# Reading a Greasy Patch Ringed with Charge: A Nanobody Against a Thiamine-Binding Protein Domain

Some protein surfaces ask a binder for two things at once. Here, oily side chains sit beside acidic ones, so a binder must bury greasy groups snugly while placing its charges with care. A side chain that suits one spot may be wrong a few ångströms away.

The target is a thiamine-binding protein domain-containing protein from Aerococcaceae, and the binder is a nanobody. Every structure and every verdict on binding below comes from computation, not from a laboratory measurement.

Target sequence: MHCSIALQILPQYVDEKKLLEVVDKVIRYLESQVSPENITVSPFETTLQGDYDDLMALLKKAIQLAGEDGVEIFANVKVSYCEKGDVLTIEDKLSPYRD

Starting nanobody: QVQLQESGGGLVQAGGSLRLSCAASGNVSAIFSIGWYRQAPGKERELVASIIMEINILYADSVKGRFTISRDNAKNTVYLQMNSLKPEDTAVYYCAAKIYYWSRSEKKLVKAEEYWGQGTQVTVSS

Structure prediction before any mutation:
Amino acid sequence: MHCSIALQILPQYVDEKKLLEVVDKVIRYLESQVSPENITVSPFETTLQGDYDDLMALLKKAIQLAGEDGVEIFANVKVSYCEKGDVLTIEDKLSPYRD
Amino acid sequence: QVQLQESGGGLVQAGGSLRLSCAASGNVSAIFSIGWYRQAPGKERELVASIIMEINILYADSVKGRFTISRDNAKNTVYLQMNSLKPEDTAVYYCAAKIYYWSRSEKKLVKAEEYWGQGTQVTVSS
Repeated sequence: MHCSIALQILPQYVDEKKLLEVVDKVIRYLESQVSPENITVSPFETTLQGDYDDLMALLKKAIQLAGEDGVEIFANVKVSYCEKGDVLTIEDKLSPYRD
Repeated sequence: QVQLQESGGGLVQAGGSLRLSCAASGNVSAIFSIGWYRQAPGKERELVASIIMEINILYADSVKGRFTISRDNAKNTVYLQMNSLKPEDTAVYYCAAKIYYWSRSEKKLVKAEEYWGQGTQVTVSS
């Protein structure tokens, strides 16, 4: 595990119904591509962990999927990366906040 | 729990302006969308303007070009600047916030909570 990303997809100039449809579609795609321990979904963003090259490929496909049919996409992405060791896992980042 | 407090309503002549404020407190980081709705006497409540996921802005057609919604994240406050007011804009204006969660079983975002303020009266005289 050399990477984690947090991805927020923001469809532009669409109503709430269309926005939710686009976001739902992207989350379904991401859930289909990674095992459950490597993805955490919230209403604002989806966090993924894994290999850097694999995550960058998923990010590209996720944005392209969101933007199909001409929907303009603004995306916020946070990246944690370590070449010589592991970044904190999703579980490690959550552990201080679990009781 | 999210609490919403509106302010800024009042009486104004047609063509005038008002600025509404909606101060949000409590678990404000969970708010998915926040915006303004209005209800005139004997009418259904209707959307005026909303901010979805902090950046996507939607206006009702009847207010486009006259009203502007904005947000001050430092104050957790949403504003509605209302210009060129008309008598038909007379209504009680409500601030509302929605919170969603991801349903793995339904494979979609589902509205978990919806919070409303107490409302502020806007009256536009001819």

Residues are numbered sequentially along each chain. On the target, L10, L19, L20, P43 and F44 offer apolar surface, while D15, E16, D24 and E31 bring negative charge and R28 a positive one. In the starting model, the nanobody's F32, I52 and M53 cover apolar ground, K98 pairs with target E16, and R104 pairs with target E31. W102 lies among target D24, I27, R28, E31 and V41.

Each design changes the reference, the best design so far. The first reference is the starting nanobody.

## 1. K to E at position 108

Relative to the reference, K to E at position 108 is predicted to make the nanobody a much poorer binder of the target. K108, in CDR3, packs against target D24 in the reference. The model gives no reliable placement for E108. A likely reason is charge: glutamate brings a negative group towards an aspartate. The reference stays as it was.

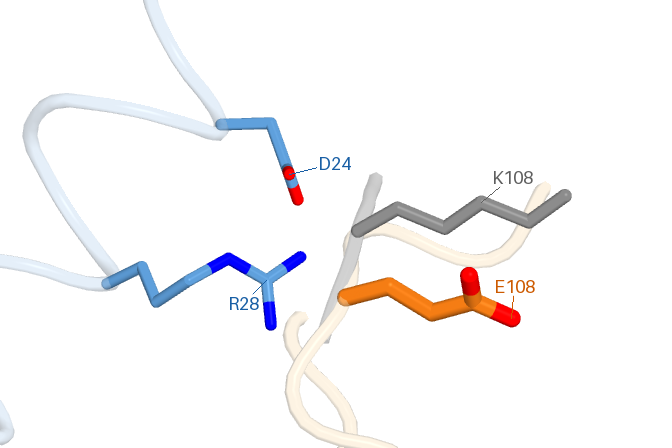
K to E at position 108, with the old side chain in gray, the new one in orange and target residues D24 and R28 in blue. Only one of the repeated predictions is pictured each time, with dashes for its possible hydrogen bonds; the discussion ignores those that don't recur across predictions.

## 2. L to V at position 58 and K to R at position 108

The variant with L to V at position 58 and K to R at position 108 is annotated as affinity-enhancing, by prediction. In CDR2, L58 packs on target D15, whereas V58 only grazes V14. In CDR3, K108 packs on target D24, whereas R108 makes slight contact with D24 and R28. These thinner contacts don't explain the gain, and the two mutations can't be separated here. Position 108 does keep its positive charge. Both mutations carry forward into the new reference.

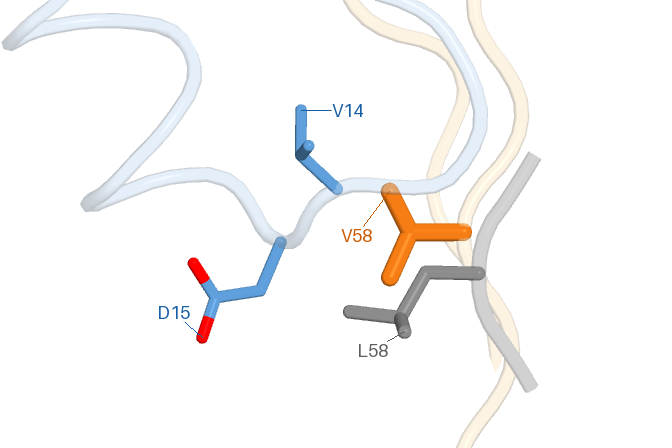
L to V at position 58, shown with target residues V14 and D15.

## 3. N to W at position 56 and R to L at position 104

The variant with N to W at position 56 and R to L at position 104 shows much poorer predicted binding. In the reference, N56 of CDR2 packs on target L10 and L19, and its side chain hydrogen-bonds to the backbone of P11. R104 of CDR3 forms a salt bridge with target E31 and a hydrogen bond to the backbone of I39. Neither new side chain can be placed with confidence. Leucine can't replace arginine's charge, which may contribute, but tryptophan's bulk may matter too. The reference is unchanged.

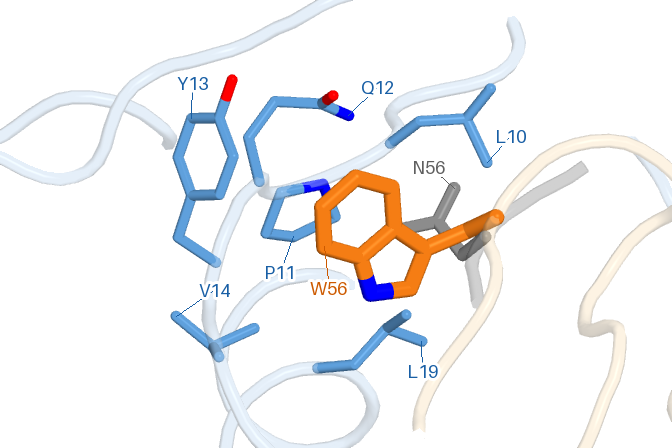
N to W at position 56, shown with target residues L10, P11, Q12, Y13, V14 and L19.

## 4. S to A at position 29

Relative to the reference, S to A at position 29 is predicted to make an equivalent binder of the target. This CDR1 residue has only a marginal contact with target F44, and the alanine keeps it. Losing a small hydroxyl group probably matters little where so little touches the target. The mutation is not carried forward.

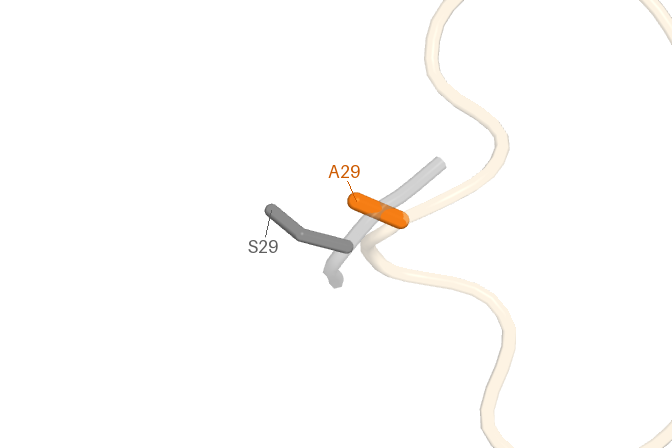
S to A at position 29, where no target residue is close enough to be drawn.

## 5. N to V at position 56

Variant N to V at position 56 is annotated as affinity-enhancing, again a prediction. V56 keeps the packing on target L10 and L19 but gives up the asparagine's hydrogen bond to the backbone of P11. Elsewhere, the nanobody's K107 gains a salt bridge with target E31, while M53 loses its packing on F44. The inference is that an apolar side chain suits the two leucines better than a polar amide does. V56 joins the reference.

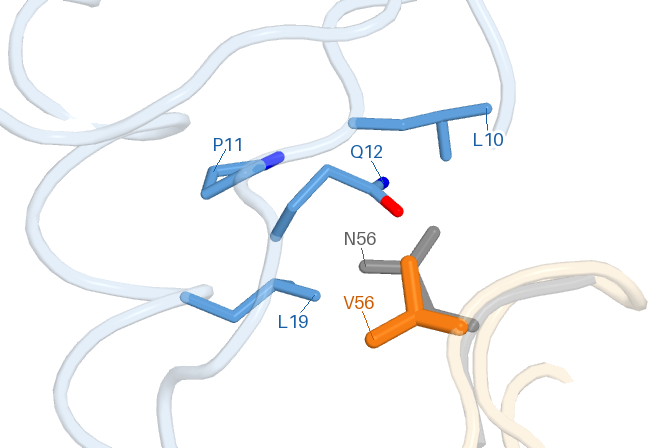
N to V at position 56, shown with target residues L10, P11, Q12 and L19.

## 6. F to V at position 32

The F to V variant at position 32 shows much poorer predicted binding. F32, in CDR1, packs on target L19, L20 and P43. V32 still reaches P43 and picks up F44, but loses both leucines, and the nanobody's L109 loses P43 as well. Valine is smaller and lacks the aromatic ring, so it probably fills this apolar area less well. The reference keeps F32.

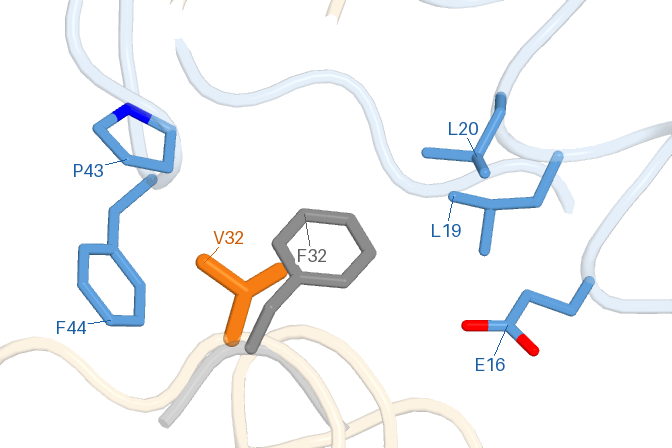
F to V at position 32, shown with target residues E16, L19, L20, P43 and F44.

## 7. F to D at position 32 and I to A at position 52

Relative to the reference, F to D at position 32 with I to A at position 52 is predicted to make a much poorer binder of the target. F32 covers target L19, L20 and P43, and I52 of CDR2 packs on E16 and L19. The model settles on no dependable position for either replacement. Aspartate puts a charge where the surface is oily, and alanine offers less to bury; how the loss divides between them is unknown. Neither mutation is kept.

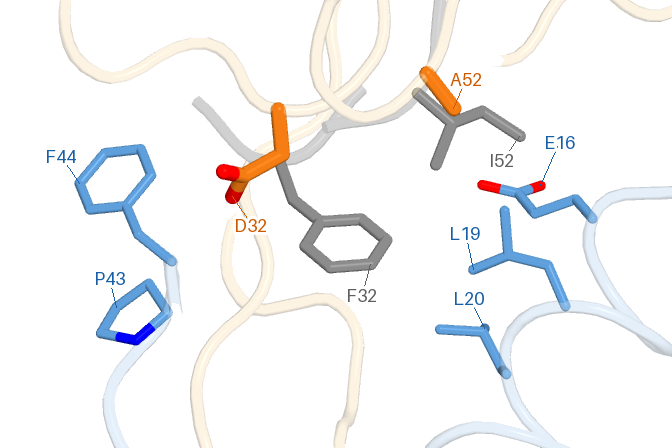
F to D at position 32 and I to A at position 52, shown with target residues E16, L19, L20, P43 and F44.

## 8. K to R at position 107

Variant K to R at position 107 is annotated as affinity-preserving, as far as the model can tell. K107, in CDR3, packs on target R28, hydrogen-bonds to it through its own backbone, and forms a salt bridge with target E31. R107 keeps the packing and the backbone bond but loses the salt bridge, and its positive charge lies close to that of R28. The shared backbone bond and packing may be what matters most. The reference retains K107.

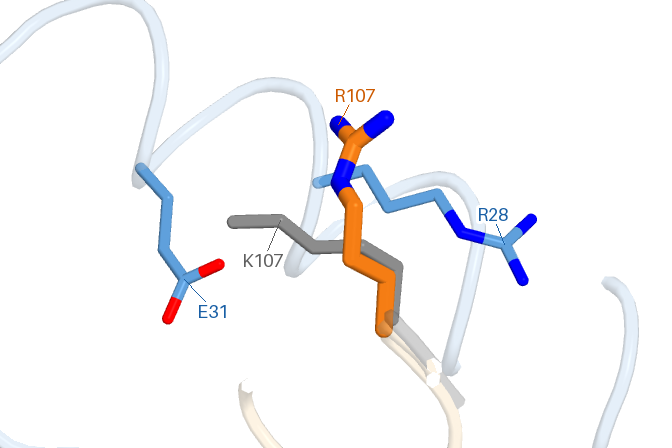
K to R at position 107, shown with target residues R28 and E31.

## 9. I to Y at position 52

The I to Y variant at position 52 shows poorer predicted binding. Y52 keeps the packing on target E16 and L19 and even adds a hydrogen bond to E16. Its neighbors pay for it: F32 and L109 of the nanobody both lose P43, and S33 loses its hydrogen bond to E16. Tyrosine's extra bulk probably disturbs the surrounding fit. I52 stays in the reference.

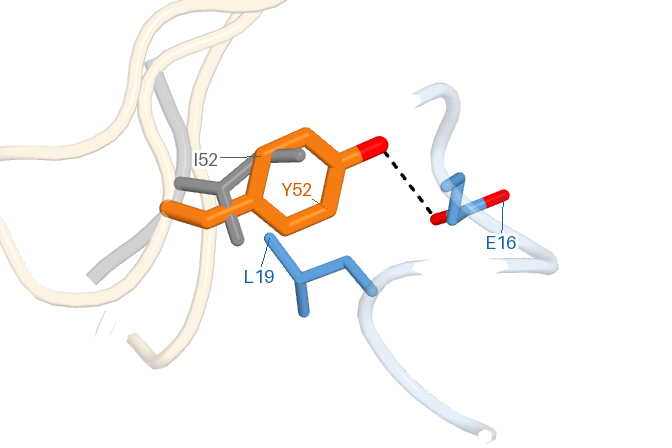
I to Y at position 52, shown with target residues E16 and L19.

## 10. E to D at position 106

Relative to the reference, E to D at position 106 is predicted to make an equivalent binder of the target. Both side chains have only a glancing contact with target R28. The charge is the same and the contact is slight, so a small effect is unsurprising. The reference does not change.

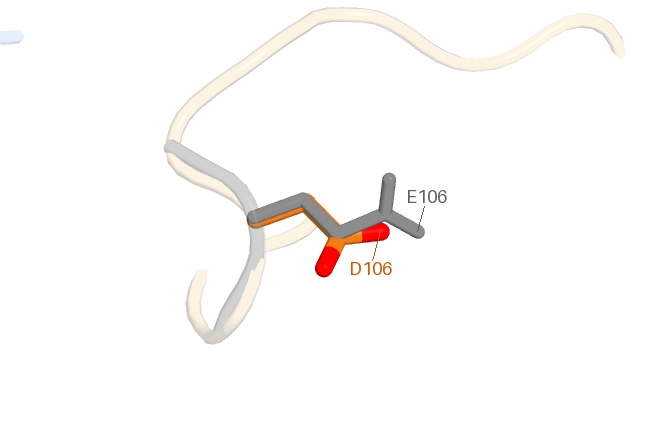
E to D at position 106, where no target residue is close enough to be drawn.

## 11. I to E at position 55

Variant I to E at position 55 is annotated as affinity-enhancing in the computed comparison. I55, in CDR2, packs on target L10 and F74; E55 keeps L10 but drops F74. The nanobody's M53 regains packing on F44, while K107 loses its salt bridge with E31. E55 gains no salt bridge of its own, and the contacts leave the improvement largely unexplained. E55 enters the reference.

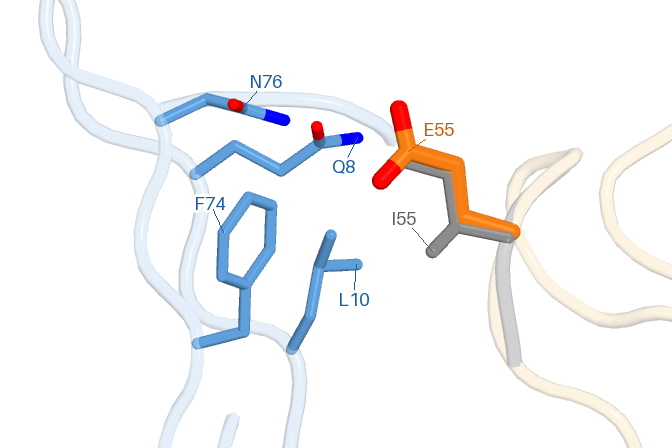
I to E at position 55, shown with target residues Q8, L10, F74 and N76.

## 12. M to L at position 53 and R to Q at position 108

The variant with M to L at position 53 and R to Q at position 108 shows much poorer predicted binding. M53, in CDR2, packs on target L10, L19 and F44, while R108 only brushes D24 and R28. No trustworthy placement emerges for L53 or Q108. Glutamine removes a positive charge near D24, and leucine changes the shape facing the apolar patch, but this pair can't say which matters more. Both mutations are dropped.

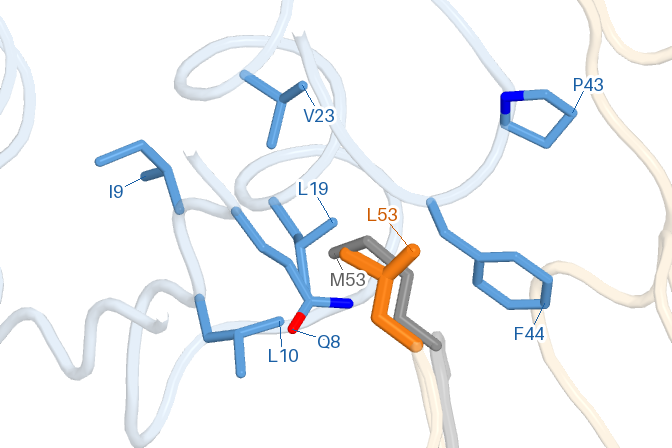
M to L at position 53, shown with target residues Q8, I9, L10, L19, V23, P43 and F44.

## 13. M to F at position 53

Relative to the reference, M to F at position 53 is predicted to make a poorer binder of the target. F53 holds on to target L10, L19 and F44 and adds P43, yet the nanobody's L109 loses P43. More contact at one position does not mean a better interface: the bulky ring may crowd its neighbor. M53 remains in the reference.

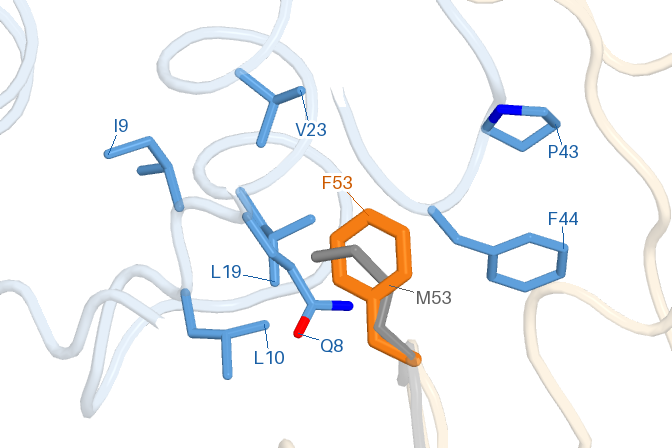
M to F at position 53, shown with target residues Q8, I9, L10, L19, V23, P43 and F44.

## 14. V to L at position 58

Variant V to L at position 58 is annotated as affinity-lowering, by prediction. V58 now packs on target D15. L58 does too and adds E16, but the nanobody's S33 loses its hydrogen bond to E16. The larger side chain may intrude on that polar contact. The result also suggests that valine contributed to the gain in design 2, although the reference has changed since. V58 stays.

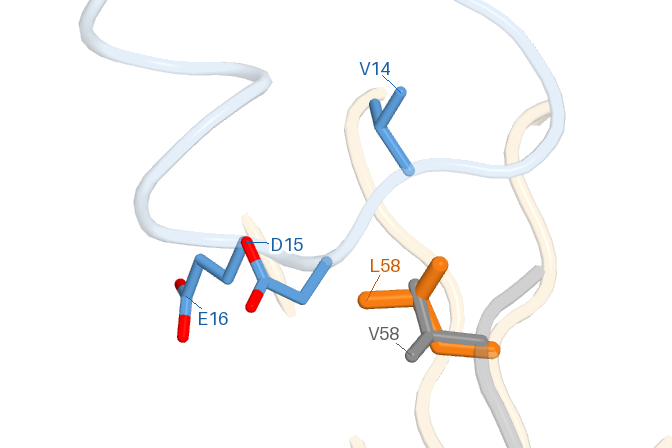
V to L at position 58, shown with target residues V14, D15 and E16.

## 15. L to F at position 109

The L to F variant at position 109 shows poorer predicted binding. L109, in CDR3, packs on target L20 and P43, and its backbone hydrogen-bonds to D24. F109 keeps all of this and adds V23, I27 and S42, while the nanobody's M53 loses F44. The larger aromatic side chain probably costs more in fit than it earns in contact. The reference keeps L109.

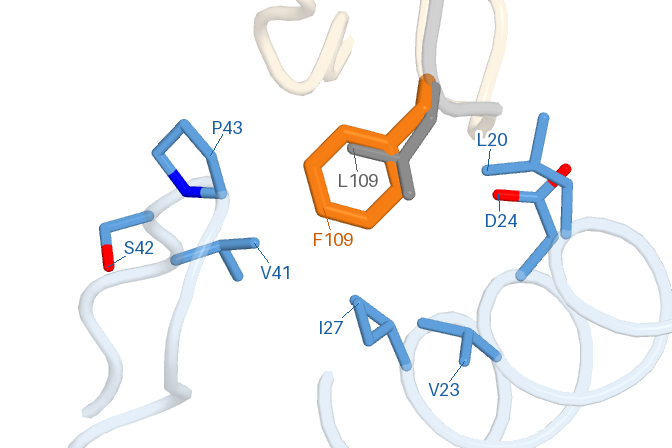
L to F at position 109, shown with target residues L20, V23, D24, I27, V41, S42 and P43.

## 16. I to K at position 52

Relative to the reference, I to K at position 52 is predicted to make a much poorer binder of the target. I52 packs on target E16 and L19, and the model can't place K52 reliably. A lysine might seem a natural partner for E16, but burying its charge beside L19 is probably costly. I52 is retained.

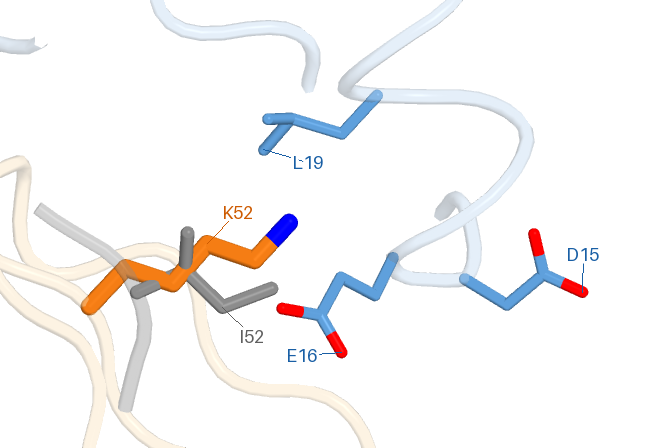
I to K at position 52, with the variant laid onto the earlier design's pose, shown with target residues D15, E16 and L19.

## 17. S to D at position 33 and K to N at position 98

Variant S to D at position 33 with K to N at position 98 is annotated as strongly affinity-lowering, a modelled result. In the reference, S33 hydrogen-bonds to target E16 and K98 forms a salt bridge with it. D33 instead sets a negative charge close to E16, and N98 holds no lasting contact with the target. E55 gains F74, while M53 loses F44. Repulsion and the lost salt bridge probably both hurt, in unknown shares. The reference stands.

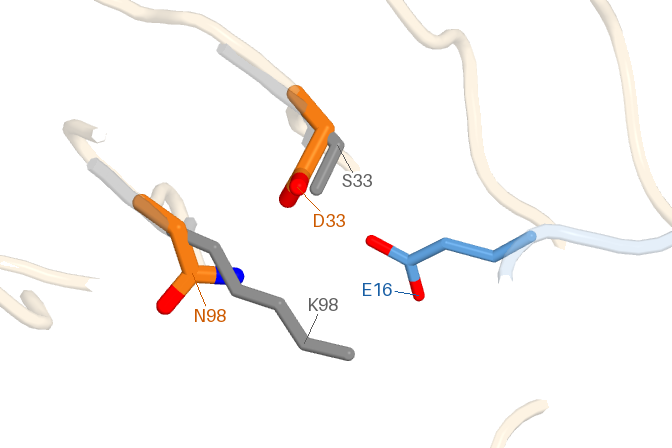
S to D at position 33 and K to N at position 98, shown with target residue E16.

## The final design

The best design overall is the reference set by design 11. It differs from the starting nanobody by I55E, N56V, L58V and K108R, and its predicted improvement over that start is large.

Final nanobody: QVQLQESGGGLVQAGGSLRLSCAASGNVSAIFSIGWYRQAPGKERELVASIIMEEVIVYADSVKGRFTISRDNAKNTVYLQMNSLKPEDTAVYYCAAKIYYWSRSEKRLVKAEEYWGQGTQVTVSS

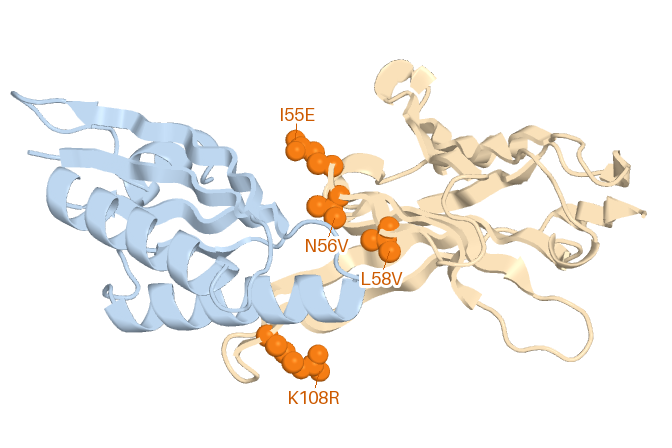
The whole final complex, with the target in pale blue, the nanobody in pale orange and the side chains that differ from the start as orange spheres.

## What this target wants from a binder

The predictions favor a well-fitted apolar core. Position 32 wants phenylalanine against L20 and P43, position 52 isoleucine against L19, and position 109 leucine against L20 and P43. Methionine is the best side chain seen at position 53, though leucine was tried there only alongside another mutation. Valine is favored at 56 and 58. Larger side chains at 52, 53, 58 and 109 gained contacts yet lowered predicted binding, so fit seems to count for more than contact.

Around that core, charge should complement the target. A lysine at 98 and a serine at 33 suit E16, though they were tested only together. A positive side chain is favored at 108, near D24, and R104 pairs with E31, though its loss was never tested alone. At 107, lysine and arginine look interchangeable. Y100 and W102 also contact the target, but were never varied.

What to avoid is negative charge facing E16 or D24, and charge buried against the leucines. Glutamate at 55 is favored for reasons the contacts don't reveal, while positions 29 and 106, at the margins, tolerate small changes.